Target: HTH crp-type domain-containing protein from Limnohabitans

Target sequence: MALEHILPVLFKNAPTDWRAAFCAAPPKTPAIRVTLVTLLTNGLVFQLAKEDQSQLQKICEPVQLVAGQVLCEPVQHGTPKVYFLDGACVALMVENQNNKLAVGLVGSEGMIGLGAVLGSRHENLRFRVQTSGTAWVSESADLALLLHQRPGMLWVISVHLWQLAEHVATMSASVQFDDIVTRLAYWLVLSADRAHTQRLHLTHEHLARMLGVRRVSITLAAGSLKEQGLIAYQRGALDILDLPGLRKIALPIRPESTV

Starting minibinder sequence: SSINEMTADQAFLFTMHMIGIDLDKMSDEEKQAKTDEIYEALFEKGEPFDLTNDDGEVFRLELKEAKGGKYVKVTDKDGNVLFARVVNPDD

Backbone model:
Amino acid sequence: MALEHILPVLFKNAPTDWRAAFCAAPPKTPAIRVTLVTLLTNGLVFQLAKEDQSQLQKICEPVQLVAGQVLCEPVQHGTPKVYFLDGACVALMVENQNNKLAVGLVGSEGMIGLGAVLGSRHENLRFRVQTSGTAWVSESADLALLLHQRPGMLWVISVHLWQLAEHVATMSASVQFDDIVTRLAYWLVLSADRAHTQRLHLTHEHLARMLGVRRVSITLAAGSLKEQGLIAYQRGALDILDLPGLRKIALPIRPESTV
Amino acid sequence: SSINEMTADQAFLFTMHMIGIDLDKMSDEEKQAKTDEIYEALFEKGEPFDLTNDDGEVFRLELKEAKGGKYVKVTDKDGNVLFARVVNPDD
Repeated sequence: MALEHILPVLFKNAPTDWRAAFCAAPPKTPAIRVTLVTLLTNGLVFQLAKEDQSQLQKICEPVQLVAGQVLCEPVQHGTPKVYFLDGACVALMVENQNNKLAVGLVGSEGMIGLGAVLGSRHENLRFRVQTSGTAWVSESADLALLLHQRPGMLWVISVHLWQLAEHVATMSASVQFDDIVTRLAYWLVLSADRAHTQRLHLTHEHLARMLGVRRVSITLAAGSLKEQGLIAYQRGALDILDLPGLRKIALPIRPESTV
Repeated sequence: SSINEMTADQAFLFTMHMIGIDLDKMSDEEKQAKTDEIYEALFEKGEPFDLTNDDGEVFRLELKEAKGGKYVKVTDKDGNVLFARVVNPDD
């Protein structure tokens, strides 16, 4: 949810072109620059009743997550935490012995770390930050107490959990039935949608980890997409040149598509 | 860069407009004086600053430190919250 779509709900005077409207006064030097952030740009939080939003804001603090960071590990320092994502995107990883696979990607539409709140274990599920950005962090215990006091919040969280289950189911079908070019296309579309950008800072090594394949398989699959004019690729960076075209490759199992 | 990135003065004027202060009734000098006052309170004195809109409603501005940097927090009486993450020019 883009900030300019949230502001009219929160404030009576939200402008349509706010930068142009407020450029009249000369700035002081040196100019301190700021980025506006709010918990309410999170899609899950936005669907809460206003009183529930207010109570949640009291227990959450902003944090900057960094790509490659692993969240909610059992050996993490301090108490277990939950995160409501804004600019950051987090891959849901299943890891055992020598195998790693992403089973989902969560962005500003959702949250991670709910298992500790609900008393569940996270032994096989890891949370790895793919895209750096803002998130909102709370102690799991504080959220658990708030949910006990305000059980209406559980409805919205349950809708999110159902949507996440459907997402994981789609990923599972993709792993089983799609070739690597299709799987890579889907991951790139998903990454672009969650990060709200067509410029992705994803290495072949990272993509191999997400898709559970060897790096060479990613190199060949990315080469195929590049030859089709769908992406431009360089070390550490990938541009999606034709997002609609990439979507067509990525969605062979959609009910409304013949392929 | 983010479409939401702005100077502190722009963010203060934006906040005043959003909470219901009619900026069209203020001269450029009055706007600058108000943004200077807010800047002094938050960044120089470390004190909260209260803005009152044209309807008499009070909004509190506070500079907060959190993991990941400094933020300006804006709170109304109903607990609605907006933050502006401070981006240091030397970073």

All structures and binding effects described here were computed, and experiments would be needed to confirm them.

## Trial 1: I3P and R85H

Together, I3P and R85H were predicted to strengthen binding greatly. The starting design could not be placed reliably on the target, so there were no old contacts to compare. The new loop residue P3 hydrogen-bonded through its backbone to target R19, while H85, on strand 5, rested against target V34 and L36. Proline may have steadied the loop, and histidine probably suited that hydrophobic patch better than charged arginine, but their effects were not separated. This design became the baseline.

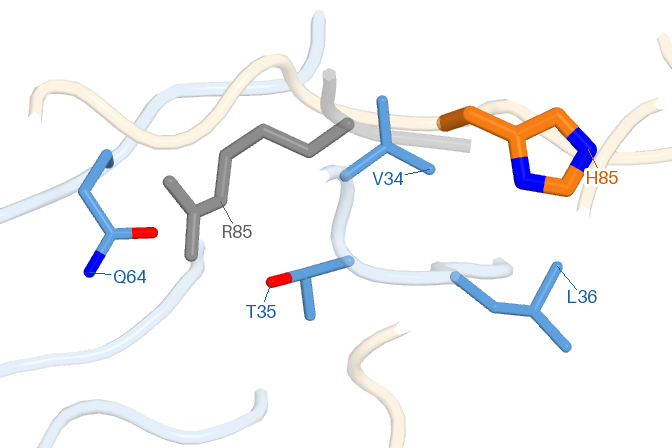
R85H beside target V34, T35, L36 and Q64, with the old side chain gray, the new one orange and target residues blue. The close-ups each come from a single predicted structure, whose polar contacts are dashed; the text follows the consensus of the predictions, so the two can differ.

## Trial 2: G68H

G68H left predicted binding about the same. The loop glycine had only grazed target V63 and Q64, whereas histidine settled against V63. Elsewhere, binder Q10 lost contact with target C23, possibly offsetting that gain. The baseline kept G68.

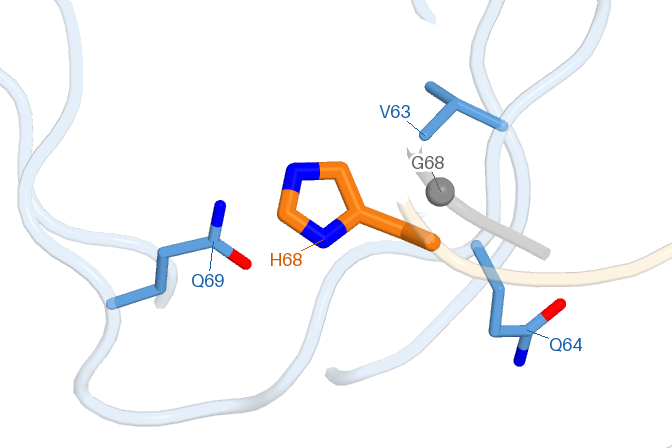
G68H with target V63, Q64 and Q69.

## Trial 3: T7W, H17Y and A84L

The combination of T7W, H17Y and A84L was predicted to weaken binding. W7 kept threonine's contacts with target P27 and A31 and added I32 and R33. L84 retained the backbone pairing with target V37 and also reached P62 and W136. On helix 1, Y17 still touched target P15 and F22 but lacked histidine's hydrogen bonds to N13. That loss may have outweighed the extra packing, though any of the three replacements could have been responsible. None was kept.

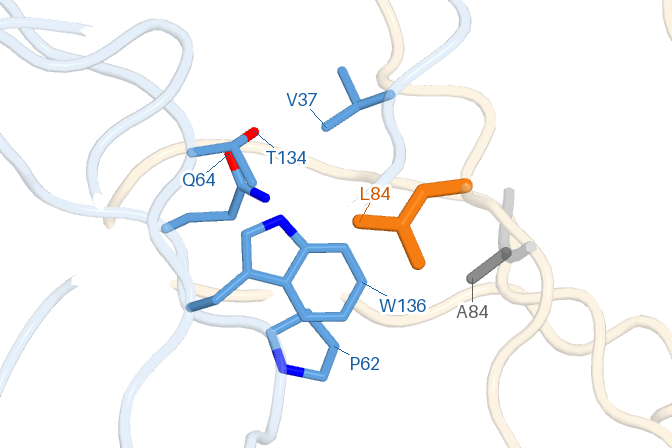
A84L among target V37, P62, Q64, T134 and W136.

## Trial 4: F43V

F43V weakened predicted binding sharply. The phenylalanine on helix 2 had leaned on target I32, while the shorter valine made no lasting contact with the target. Hydrogen bonds gained by binder N80, V81 and L82 did not compensate, suggesting that the ring's reach and hydrophobic bulk mattered here. F43 stayed.

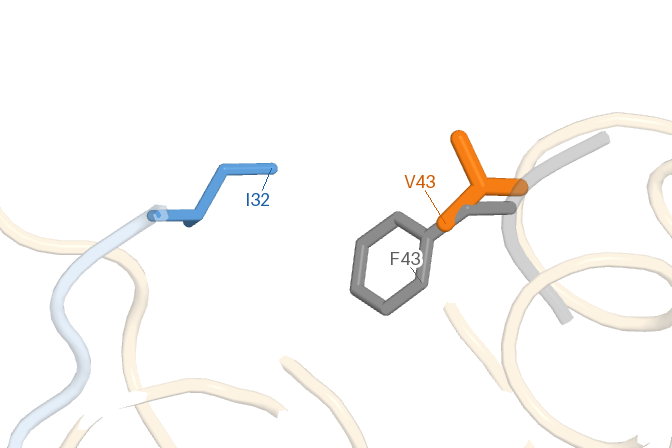
F43V next to target I32.

## Trial 5: H17Q, M18L and H85F

With H17Q, M18L and H85F, predicted binding was essentially unchanged. Q17 touched target P15 but gave up histidine's contact with F22 and hydrogen bonds to N13. L18 met target F11 and A14 without reaching L7 as methionine had. F85, like histidine, lay against target V34 and L36. Losses on helix 1 may have masked a benefit from the more hydrophobic ring. The baseline was retained.

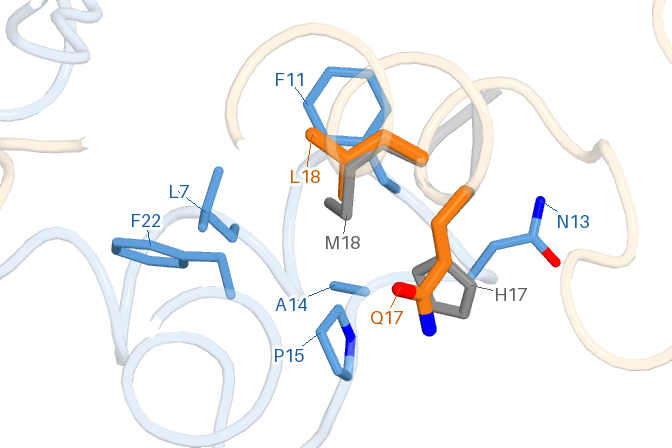
M18L and H17Q with target L7, F11, N13, A14, P15 and F22.

## Trial 6: H85F

On its own, H85F was predicted to strengthen binding. Both rings contacted target V34 and L36, so the gain probably came from phenylalanine's better match to these nonpolar side chains. The result also implied that H17Q and M18L had jointly cancelled this benefit in trial 5. F85 entered the baseline.

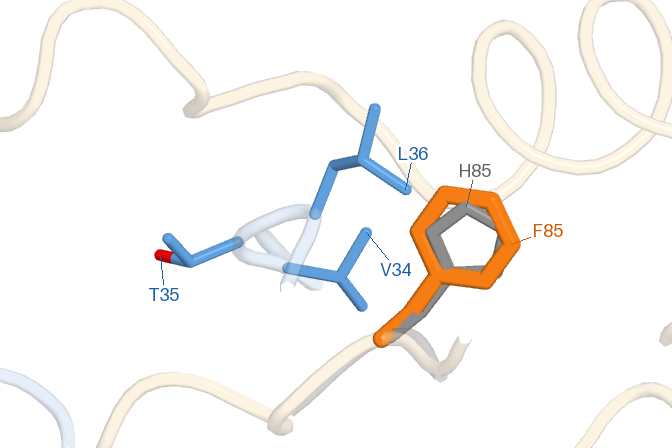
H85F against target V34, T35 and L36.

## Trial 7: A8I and D91N

A8I and D91N made no appreciable difference to predicted binding. I8 preserved alanine's backbone hydrogen bond with target I32 and added side-chain contact there, to no evident advantage. Binder position 91 had no stable target partner as either aspartate or asparagine. Neither replacement was carried forward.

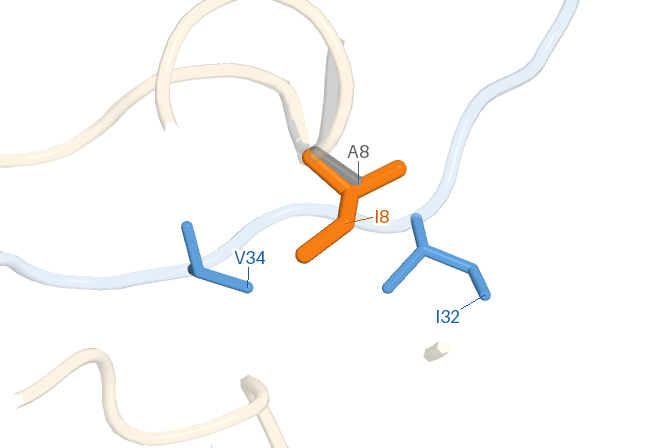
A8I near target I32 and V34.

## Trial 8: E5L and A11L

Pairing E5L with A11L was predicted to weaken binding. E5, on strand 1, had formed a salt bridge with target R33; leucine touched R33 and V34 but could not pair with the charge. L11 pressed against target V34, which alanine had only brushed. Binder N4 also lost its backbone pairing with target L36, and binder M18 its contact with target L7. The added hydrophobic contact apparently did not repay these losses, and both replacements were dropped.

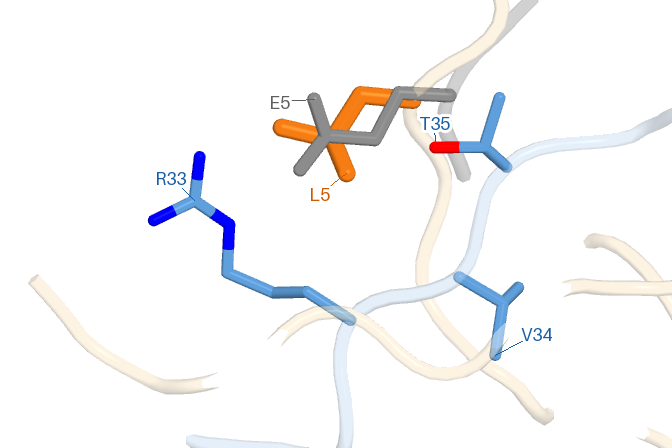
E5L alongside target R33, V34 and T35.

## Trial 9: D36A, G69T and F85H

After D36A, G69T and F85H, predicted binding held roughly level. Neither D36 nor G69 had engaged the target consistently. A36 just skimmed target T29, while T69, on strand 4, met target V63 and hydrogen-bonded to the backbone of Q64. H85 kept phenylalanine's partners, target V34 and L36. Since histidine had been the poorer option in trial 6, threonine's contacts plausibly made up the difference. The baseline did not change.

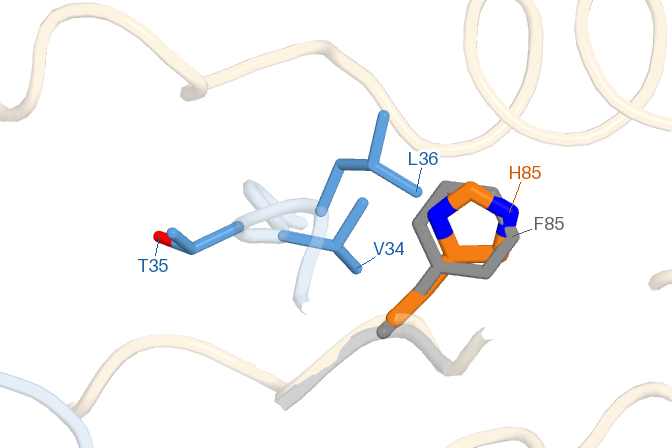
F85H with target V34, T35 and L36.

## Trial 10: L13E and L23R

L13E and L23R were predicted to have little net effect on binding. Both leucines had touched target F22; E13 still did, whereas R23 had no persistent contact. Tolerance of two charged replacements suggested that these leucines contributed little to the interface. Neither replacement was adopted.

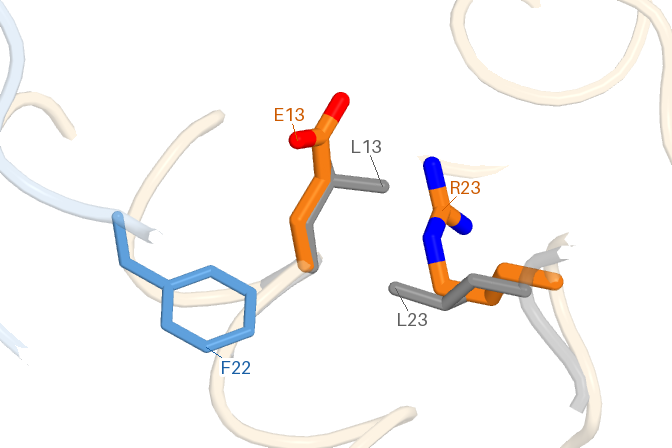
L13E and L23R around target F22.

## Trial 11: K67E and F85H

Combining K67E with F85H weakened predicted binding. Reversing the charge at binder loop position 67 exchanged a salt bridge to target E139 for one to target K81. H85 remained against target V34 and L36. The decline may simply have reflected the loss of phenylalanine, with the exchanged salt bridge failing to compensate. The baseline kept K67 and F85.

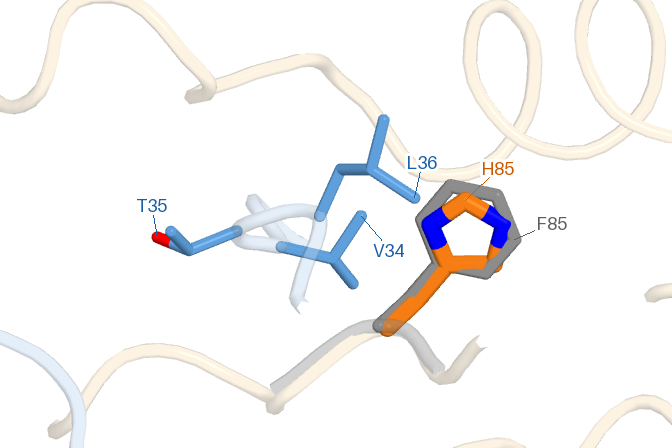
F85H facing target V34, T35 and L36.

## Trial 12: T7W and V81S

T7W and V81S together were predicted to weaken binding substantially. Where T7 had touched only target A31, tryptophan also covered P27, I32 and R33. Serine retained little of V81's contact with target Q57, and binder H17 came away from target P15. Both trials containing T7W fared poorly, which cast suspicion on the bulky ring, but it was never tested alone. Both replacements were discarded.

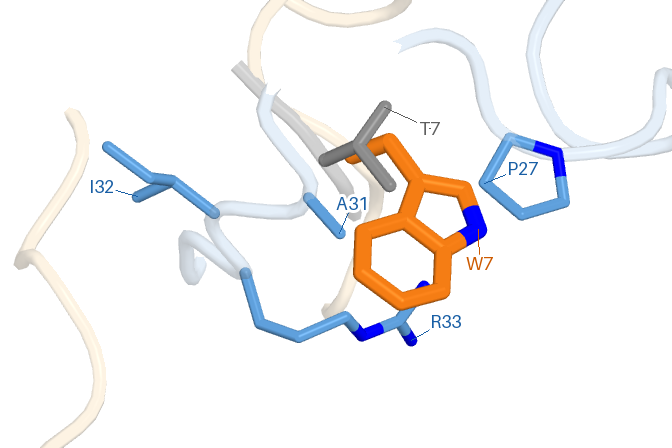
T7W with target P27, A31, I32 and R33.

## Trial 13: K67E, G69T and F85H

The set K67E, G69T and F85H was predicted to strengthen binding. E67 traded lysine's salt bridge with target E139 for one with K81 and touched V63, although it remained near the like charge of E139. Unlike glycine, T69 contacted target V63 and hydrogen-bonded to the Q64 backbone. H85 kept target V34 but lost L36. Nearby, binder A66 gained contact with target E61, and binder Y71 a hydrogen bond to it.

Only G69T distinguished this design from trial 11, so threonine made the difference in that setting. It had brought no net gain in trial 9, suggesting that it worked best alongside E67. All three replacements joined the baseline.

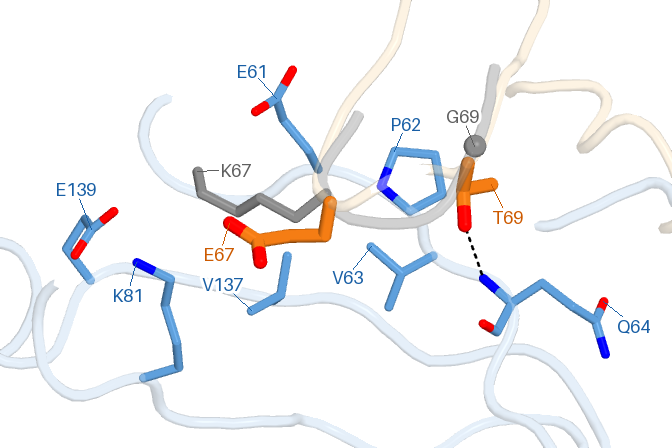
K67E and G69T with target E61, V63, Q64, K81 and E139.

## Trial 14: N4R, Y71F and V86M

With N4R, Y71F and V86M, binding was predicted to weaken. R4 kept the backbone pairing with target L36 and gained a salt bridge to target D86, but lost asparagine's hydrogen bond to R19 and contact with W18. F71, lacking the hydroxyl, no longer hydrogen-bonded to target E61. Binder M86 shifted from target V37 and P62 toward V63 and Q64, still pairing with the T35 backbone. The lost hydrogen bonds offered a likely explanation, though no single replacement could be blamed. None was retained.

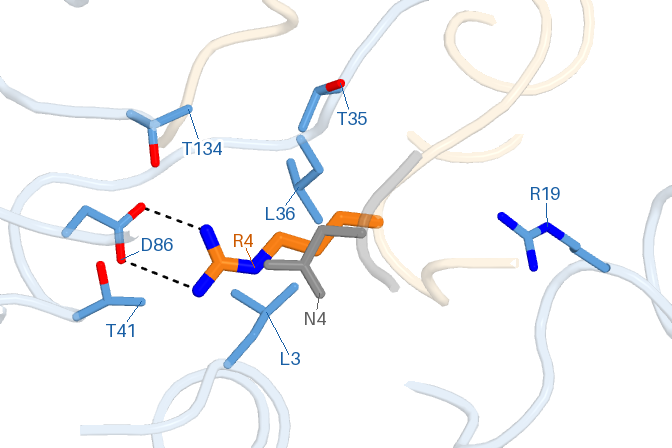
N4R among target L3, R19, T35, L36 and D86.

## The best design

Trial 13 gave the best design overall. It differed from the start by I3P, K67E, G69T and R85H, and was predicted to bind far more strongly, with a confidently modelled interface.

Final sequence: SSPNEMTADQAFLFTMHMIGIDLDKMSDEEKQAKTDEIYEALFEKGEPFDLTNDDGEVFRLELKEAEGTKYVKVTDKDGNVLFAHVVNPDD

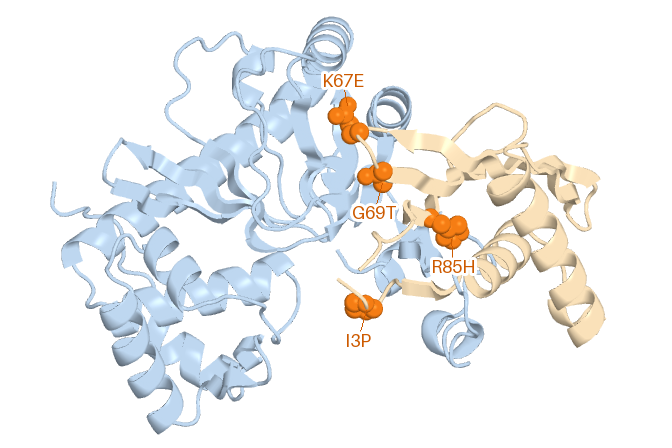
The final complex, with the target pale blue, the binder pale orange and side chains that differ from the start as orange spheres.

## What the predictions favored

The predictions favored a binder that paired its backbone with the target's I32–V37 stretch, through binder positions 4, 6, 8, 84, 86 and 88. Hydrophobic side chains surrounded this pairing: binder M6, F14, M18 and F83 covered the surface formed by target L7, F11, W18, F22 and L36. Single replacements supported a large hydrophobic residue at binder position 43, against target I32, and phenylalanine over histidine at 85. The best design carried H85, and F85 was never tried with E67 and T69.

Among polar binder residues, the models favored T69 against target V63 and Q64, combined with E67 near target K81. Combined replacements suggested, less directly, keeping binder N4, E5, H17 and Y71 for their respective bonds to target R19, R33, N13 and E61. The predictions argued against shrinking binder F43, combining W7 with S81, and giving up hydrogen bonds or salt bridges for extra hydrophobic contact.